Designing a nanobody against the E3 ubiquitin-protein ligase BRE1A

A phenylalanine on a strand of BRE1A, right beside a short loop, was the most distinctive residue of the site that this nanobody faced. All structures and outcomes here were computed with a structure prediction model, and real binding may differ.

Target sequence: GPLGSDEILMEEIKDYKARLTCPCCNMRKKDAVLTKCFHVFCFECVKTRYDTRQRKCPKCNAAFGANDFHRIYIG

Starting nanobody: QVQLVESGGGLVQAGGSLRLSCAASGRTSSIDIMGWFRQAQGKEREFVATIRWSDGSTYYTNSVKGRFTISRDDATNTVYLQMNSLKPEDTAIYYCAANSLRPLKPTSGYQFLEYWGQGTQVTVSS

Predicted structure:
């Protein structure tokens, strides 16, 4: 349809991309979970924080250890 | 499928205590983490306390440490949240939650599954 329909579709696509993108780096897809708090990021952001001993969830500051993060596939 | 049923919410005066219960049924052998989240009016749902089923390790959000205790009963697949020294700021809908990790082949990754209860209201009056 008119420009309004195209704008609505593009906003929906932008929203989907944001939901699938790691909120920590804003670049990589979400593919890791911190299981104790249920928060999801990209694996690189979680692994780097683990390796550098900054072992707190970027969203809620929950502490995590080696058994508390896992690579996942969304969808 | 895992089904979660909460109970134990209610109205209590500041300084009081409540004990929440959550019973899990269904394919409970797959549960990795189980616990409690809460959502106050106008706020995002936040993590409160969780326990890992395999080894009993626990974690608490900072605002409840020393006041809330999560525990489990393996025989009945039930977790409890003992809430002491309640404050008006603890007023929220409390949701029982569980997750499981299903290994995916041929990869080394997992499917992450979340299960949520309907919620139980906790209201702490001043």
């Amino acid at each position: 349809g008119p420009l309004g329909s195209d704008e609505i579709l593009m906003e929906e696509i932008k929203d989907y991309k944001a939901r699938l993108t790691c909120p920590c780096c804003n670049m990589r897809k979400k593919d890791a979970v911190l299981t104790k708090c249920f928060h999801v990021f990209c694996f690189e952001c979680v692994k780097t924080r683990y390796d550098t001993r900054q072992r707190k969830c970027p969203k809620c500051n929950a502490a995590f250890g080696a058994n508390d993060f896992h690579r996942i596939y969304i969808g | 499928q895992v089904q979660l049923v909460e109970s134990g919410g209610g109205l209590v005066q500041a300084g009081g205590s409540l004990r929440l219960s959550c019973a899990a049924s269904g394919r409970t052998s797959s549960i990795d983490i189980m616990g409690w989240f809460r959502q106050a009016q106008g706020k995002e749902r936040e993590f409160v306390a969780t326990i890992r089923w395999s080894d009993g390790s626990t974690y608490y959000t900072n605002s409840v440490k020393g006041r809330f205790t999560i525990s489990r009963d393996d025989a009945t697949n039930t977790v409890y949240l003992q809430m002491n020294s309640l404050k008006p700021e603890d007023t929220a809908i409390y949701y029982c939650a569980a997750n499981s990790l299903r290994p995916l082949k041929p990869t080394s990754g997992y499917q992450f599954l979340e299960y949520w209860g309907q919620g139980t209201q906790v209201t702490v009056s001043s």

Numbering ran sequentially along each chain, with no antibody scheme. The target's phenylalanine, F38, initially touched binder I33 in CDR1, framework F37 and W116, and several CDR3 residues, including N99 and F112. Nearby, binder Y110 made backbone hydrogen bonds with the target strand carrying R71 and Y73. Each variant carried replacements in the nanobody and was compared with the parent, the best design up to that point.

The first variant was I33Y/N99Y. Binder I33 had touched target T35, K36 and F38, while N99 had met F38 and hydrogen-bonded to the T35 backbone. The calculation favored the pair, which became the parent. Both tyrosines lay against target F38, Y33 also reached T35, and binder F112 gained a backbone hydrogen bond to target Y73. Aromatic packing plausibly outweighed the asparagine's lost bond, though neither replacement could be credited alone.

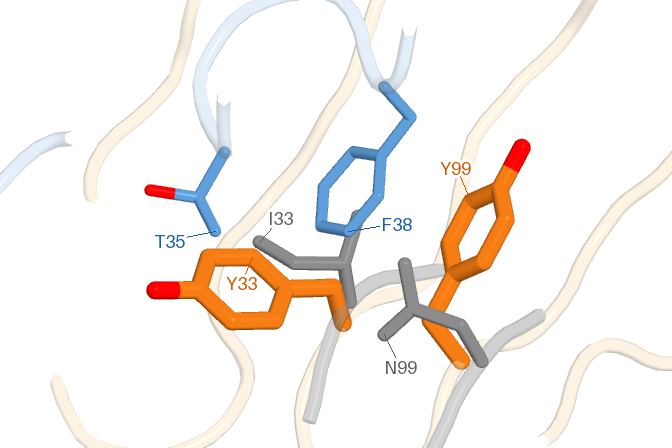
I33Y/N99Y near target T35 and F38, with the old binder overlaid on the new pose, old side chains gray, new ones orange and target residues blue. Each close-up shows one of several predicted models, with close polar atoms joined by dashes; the discussion ignores those that don't recur across predictions.

In G109Q/F112Y, binder G109 had only grazed target R71 and Y73. F112 had rested on target V33, F38 and I72, bonding backbone to backbone with Y73 and G75. The modelled interaction was about unchanged, and the parent stayed. Q109 reached target R71 and Y112 added target V40, so extra contact brought no evident net gain.

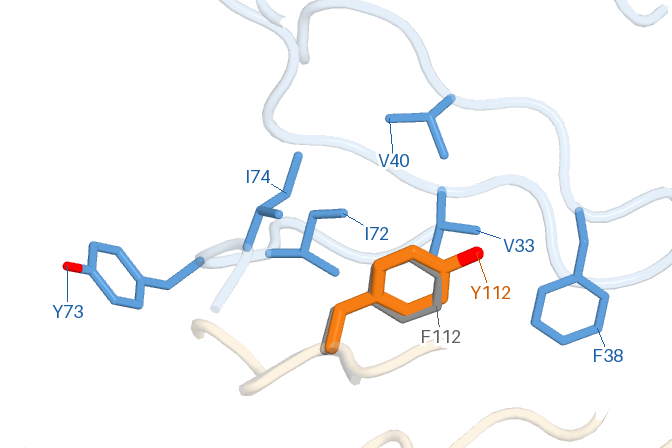
F112Y among target V33, F38, V40 and I72.

Q111K/F112Y combined the same replacement with one at binder Q111, which had lightly brushed target Y73. This variant was strongly disfavored. K111 made only glancing contact with target Y73 and G75, while Y112 gained V40 but lost F38 and the G75 bond. Since the tyrosine had just been tolerated, suspicion fell on the lysine or the combination.

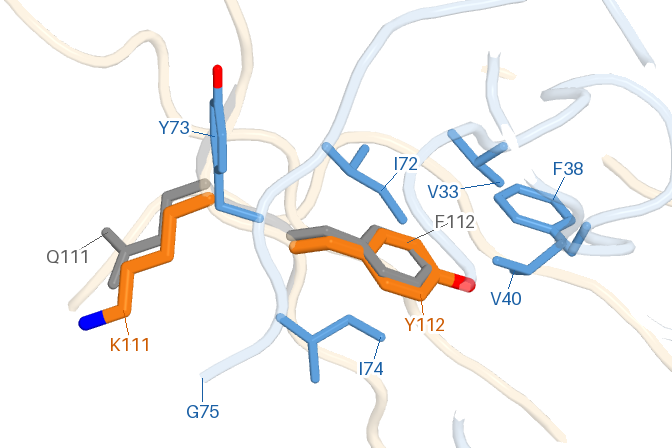
Q111K/F112Y with target V33, F38, I72, Y73 and G75.

Y33I/Y99A replaced both binder tyrosines that had recently met target F38, one of them also touching T35. The modelled interaction got weaker. The smaller residues kept those partners, but binder F112 lost its backbone bonds to target Y73 and G75. Bulk near F38 may have helped seat CDR3 along the target strand.

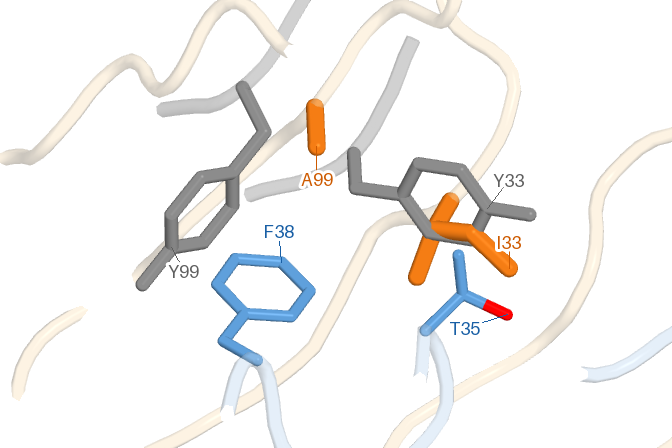
Y33I/Y99A beside target T35 and F38.

Y99E/L104Q altered two binder residues that had leaned on target rings, Y99 on F38 and L104 on Y73. The calculation strongly disfavored it and found no reliable placement for the nanobody. Charged or polar side chains were probably poor covers for these aromatic surfaces.

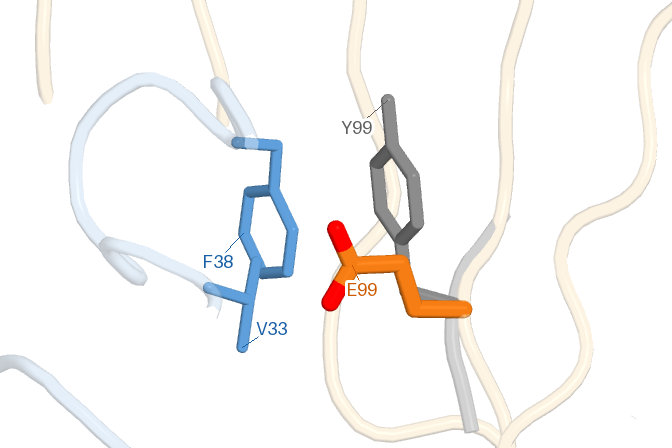
Y99E overlaid on the parent's pose, near target V33 and F38.

In Y33H/F112S, binder Y33 had contacted target T35 and F38, and F112 had covered V33, F38 and I72. The modelled interaction became much weaker, and the binding arrangement was uncertain. Serine was likely too small for that hydrophobic patch, although the histidine may have contributed.

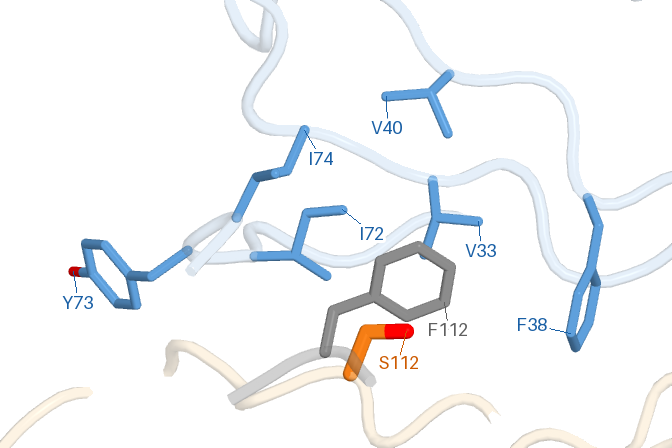
F112S with target V33, F38, V40 and I72.

Y99R/F112N exchanged two binder rings that had shared target F38. It was disfavored by the calculation. The nanobody adopted a different pose, with R99 hydrogen-bonding to the backbone of target T35 and K36, and N112 to that of K36. These polar bonds apparently did not repay the loss of position 112's hydrophobic seat and strand pairing.

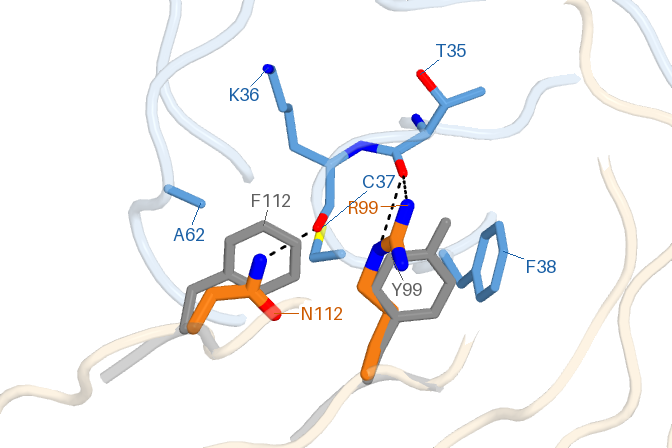
Y99R/F112N near target T35, K36, C37 and F38, with the old binder overlaid on the new pose.

Y33F/Y99D returned to the binder tyrosines lying by target T35 and F38. The result was strongly disfavored, with no dependable model of the complex. Phenylalanine preserved a ring, so aspartate was the likelier cause: burying a carboxylate against a nonpolar surface costs it its surrounding water.

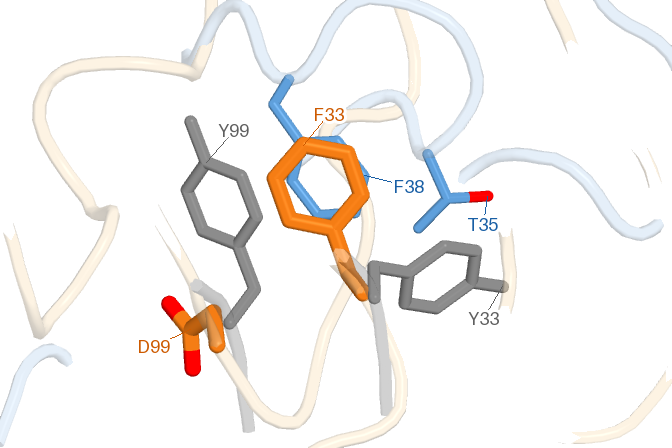
Y33F/Y99D overlaid on the parent's pose, beside target T35 and F38.

In P106D/F112Y, binder P106 had made no consistent target contact, while F112 had sat on target V33, F38 and I72. The modelled interaction got stronger, and this variant became the parent. Y112 kept the backbone bonds and added target V40, binder L101 met F38, and D106 still had no regular partner. Because F112Y had brought no gain in other pairings, an effect of D106 on loop shape or charge was possible, but the contacts did not settle it.

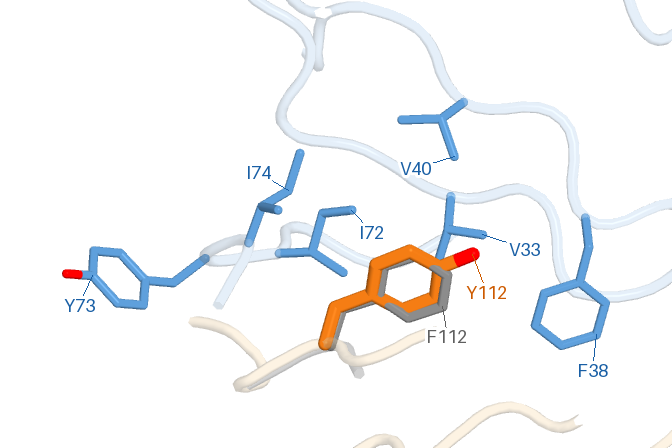
F112Y against target V33, F38, V40 and I72.

Y33S/Y99F again changed binder Y33, on target T35 and F38, and Y99, on F38. The calculation had no clear preference, so the parent was retained. Both new residues touched target F38, though S33 did not reach T35. This suggested that neither the ring at 33 nor the hydroxyl at 99 was essential in this setting.

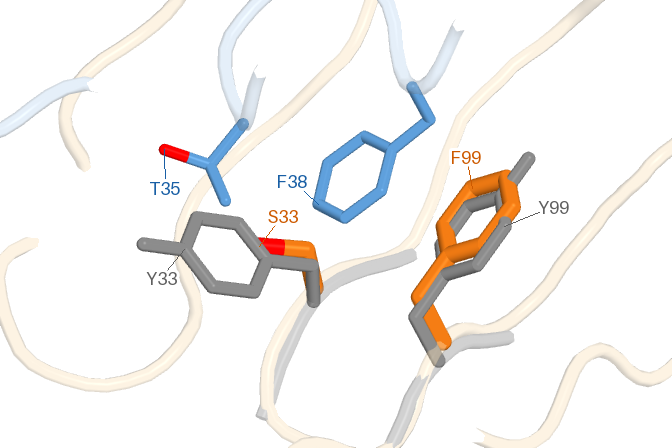
Y33S/Y99F next to target T35 and F38.

L101W/Y112D replaced a binder leucine on target F38 and the tyrosine spanning V33, F38, V40 and I72. A much weaker modelled interaction followed, without a trustworthy pose. Aspartate probably suited the hydrophobic patch badly, and tryptophan may have crowded its neighbors.

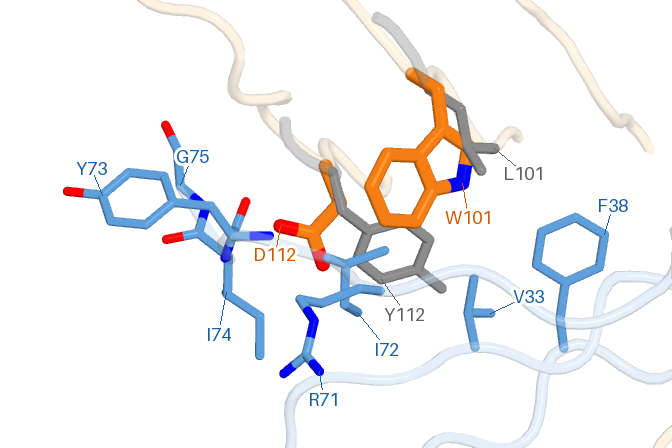
L101W/Y112D overlaid on the parent's pose, with target V33, F38, I72 and Y73.

In L101V/Y110W, binder L101 had touched target F38, and Y110 had lain on H70 while pairing with the R71 and Y73 backbone. The calculation disfavored the variant. Both new residues kept the same partners, so the contacts left the decline unexplained.

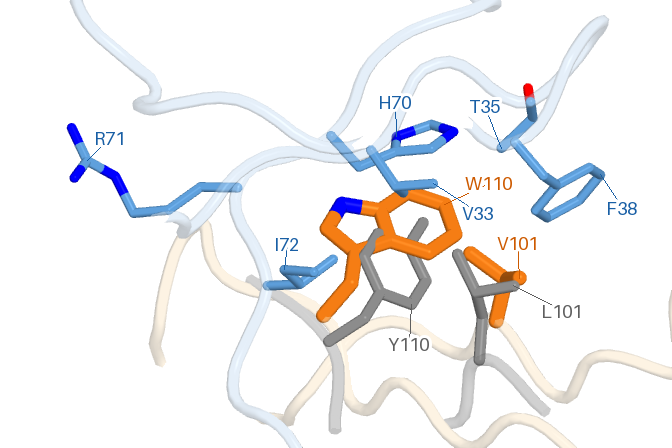
L101V/Y110W with target F38, H70 and R71.

T50I/Y112R involved binder T50 in CDR2, which had touched target F38 and hydrogen-bonded to the K36 backbone, and Y112 on the hydrophobic patch. It was strongly disfavored, and no convincing pose emerged. Isoleucine lacked threonine's hydroxyl and arginine brought charge to a nonpolar site, so either could have been responsible.

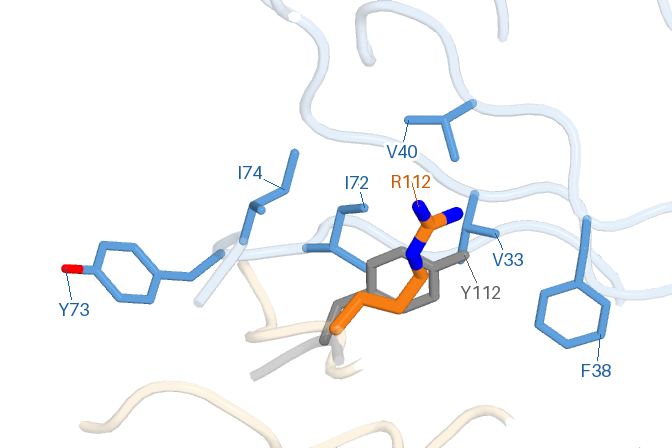
Y112R overlaid on the parent's pose, among target V33, F38, V40 and I72.

Y33I/Y112F restored two starting residues, where binder Y33 had met target T35 and F38 and Y112 had covered the patch. The modelled interaction weakened sharply. Both positions kept their partners, but binder F47 lost target K36 and gained C60, and binder T50 lost F38. These modest rearrangements did not readily explain so large a drop.

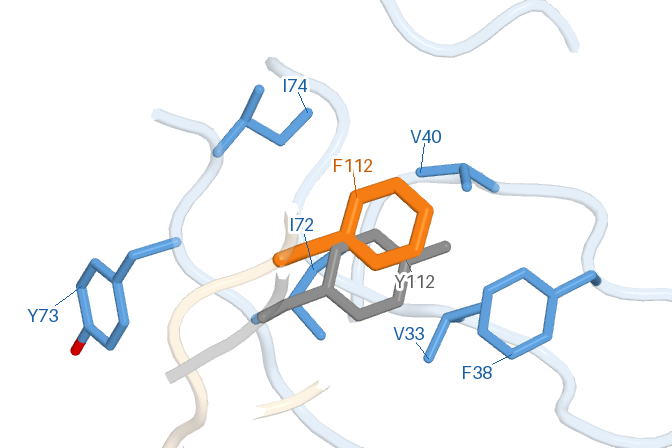
Y112F beside target V33, F38, V40 and I72.

Y33E/L101W changed two binder neighbors of target F38, the former also touching T35. The calculation strongly disfavored it and could not place the nanobody with confidence. A charge near F38 or an oversized residue at 101 might have disrupted packing, but neither was tested alone.

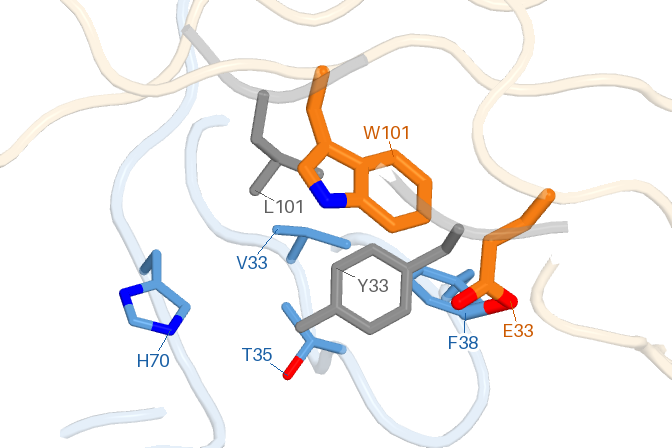
Y33E/L101W with target V33, T35, F38 and H70.

In L104I/Y110D, binder L104 had rested on target Y73 and Y110 on H70. Here the modelled interaction was far weaker. The pose shifted, with I104 still on Y73 and D110 keeping the backbone bonds but losing H70, while binder Q111 let go of target G75. Backbone pairing alone therefore seemed insufficient at 110, though the isoleucine could have shared the blame.

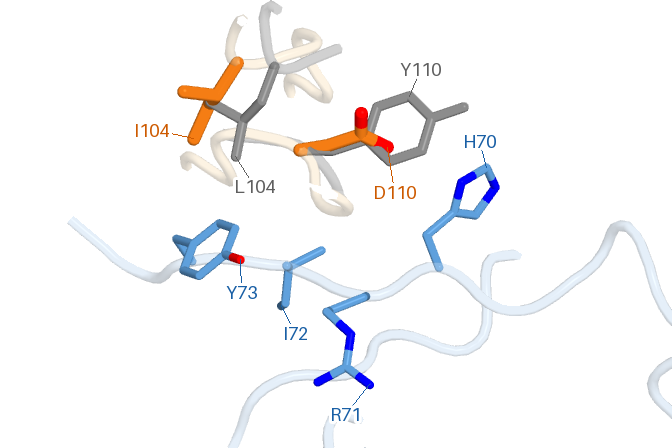
L104I/Y110D along target H70, R71, I72 and Y73.

Y33D/Y59E replaced binder Y33, on target T35 and F38, and CDR2 residue Y59, on target K36 and A62. It was heavily disfavored by the calculation. D33 scarcely reached its partners, E59 kept only K36, and binder L101 and Q111 lost their hold on target F38 and G75, respectively. Placing an acid near the target's lysine evidently did not offset the lost packing.

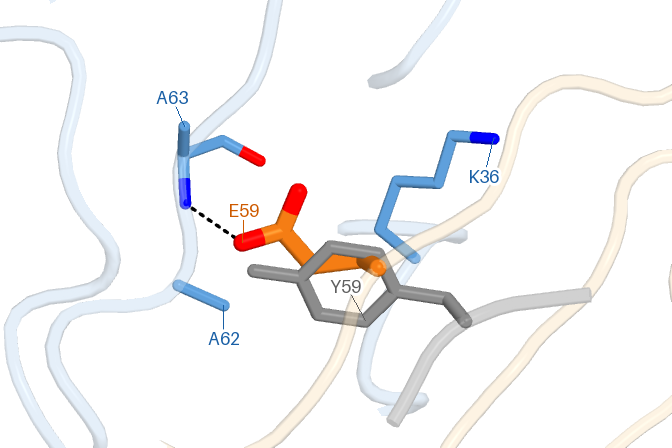
Y59E near target K36, A62 and A63.

In Y33S/Y112Q, both binder tyrosines had touched target F38, with Y112 extending across V33, V40 and I72. The modelled interaction got much weaker. S33 still met F38, whereas Q112 kept only V33 and I72 and lost the backbone bonds. Serine had been tolerated alongside Y99F, which pointed toward the loss of the ring at 112.

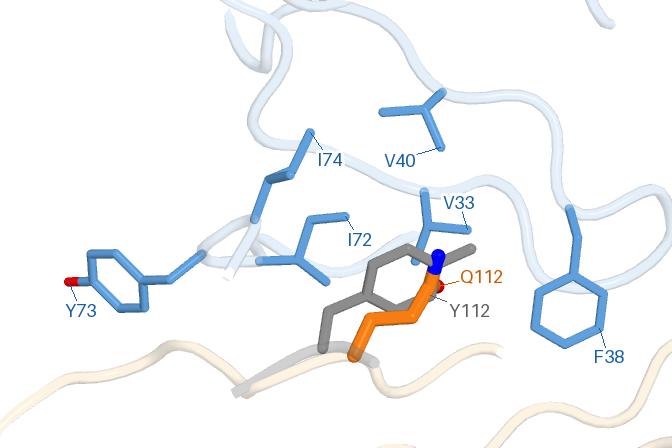
Y112Q among target V33, F38, V40 and I72.

Y33R/Y112F altered the same binder positions, one on target T35 and F38 and the other on the hydrophobic patch. The calculation strongly disfavored this pair. R33 added target K36 and a hydrogen bond to the T35 backbone, but binder F112 and L101 lost F38. Looser packing around F38 was a possible cause, although the earlier Y112F variant had also fared badly with those contacts intact.

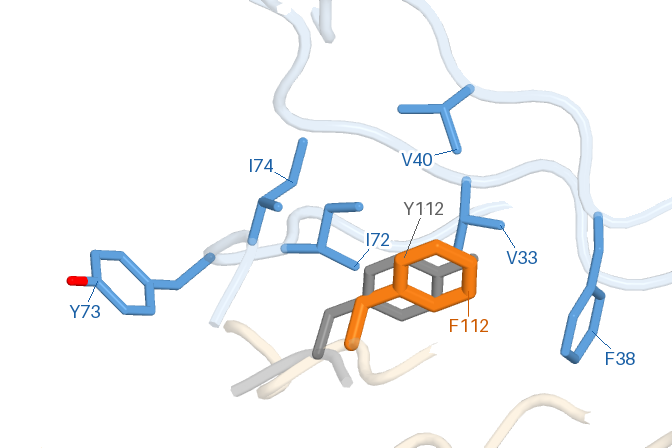
Y112F with target V33, F38, V40, I72 and Y73.

The best design overall carried I33Y/N99Y/P106D/F112Y. It was strongly favored over the start by the calculation, and its interface was predicted with confidence.

Final nanobody: QVQLVESGGGLVQAGGSLRLSCAASGRTSSIDYMGWFRQAQGKEREFVATIRWSDGSTYYTNSVKGRFTISRDDATNTVYLQMNSLKPEDTAIYYCAAYSLRPLKDTSGYQYLEYWGQGTQVTVSS

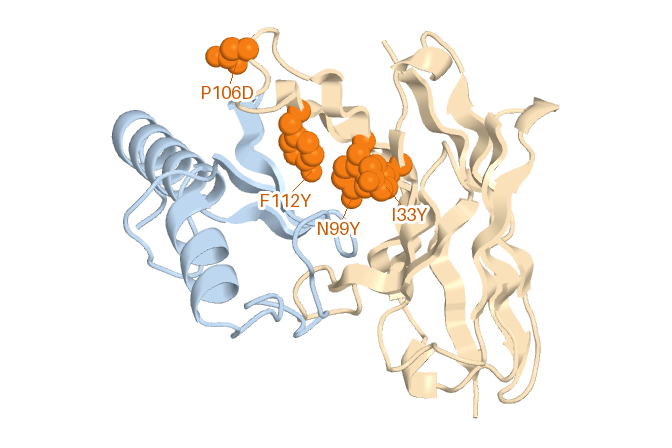
The final complex, with the target pale blue, the binder pale orange and the I33Y/N99Y/P106D/F112Y side chains as orange spheres.

Taken together, the predictions favored a binder that enclosed target F38 with uncharged side chains and paired CDR3 with the target backbone from R71 to G75. Binder position 112 served both roles and did best as an aromatic residue, with tyrosine in the best design. Position 99 suited tyrosine or phenylalanine, and position 33 suited tyrosine, although serine was tolerated alongside F99. The favored design also kept binder L101 on target F38, Y110 on H70, L104 on Y73, and T50 and Y59 by K36, with a framework salt bridge from binder E44 to target K59. Binder D106 came along without a clear contact role.

The predictions disfavored variants with charges at binder 33, 59, 99, 110, 111 or 112, nonaromatic residues at 112, or tryptophan at 101. Because replacements came in pairs, these preferences remained inferences, but new hydrogen bonds to the target's T35 and K36 backbone did not make up for giving away aromatic packing around F38.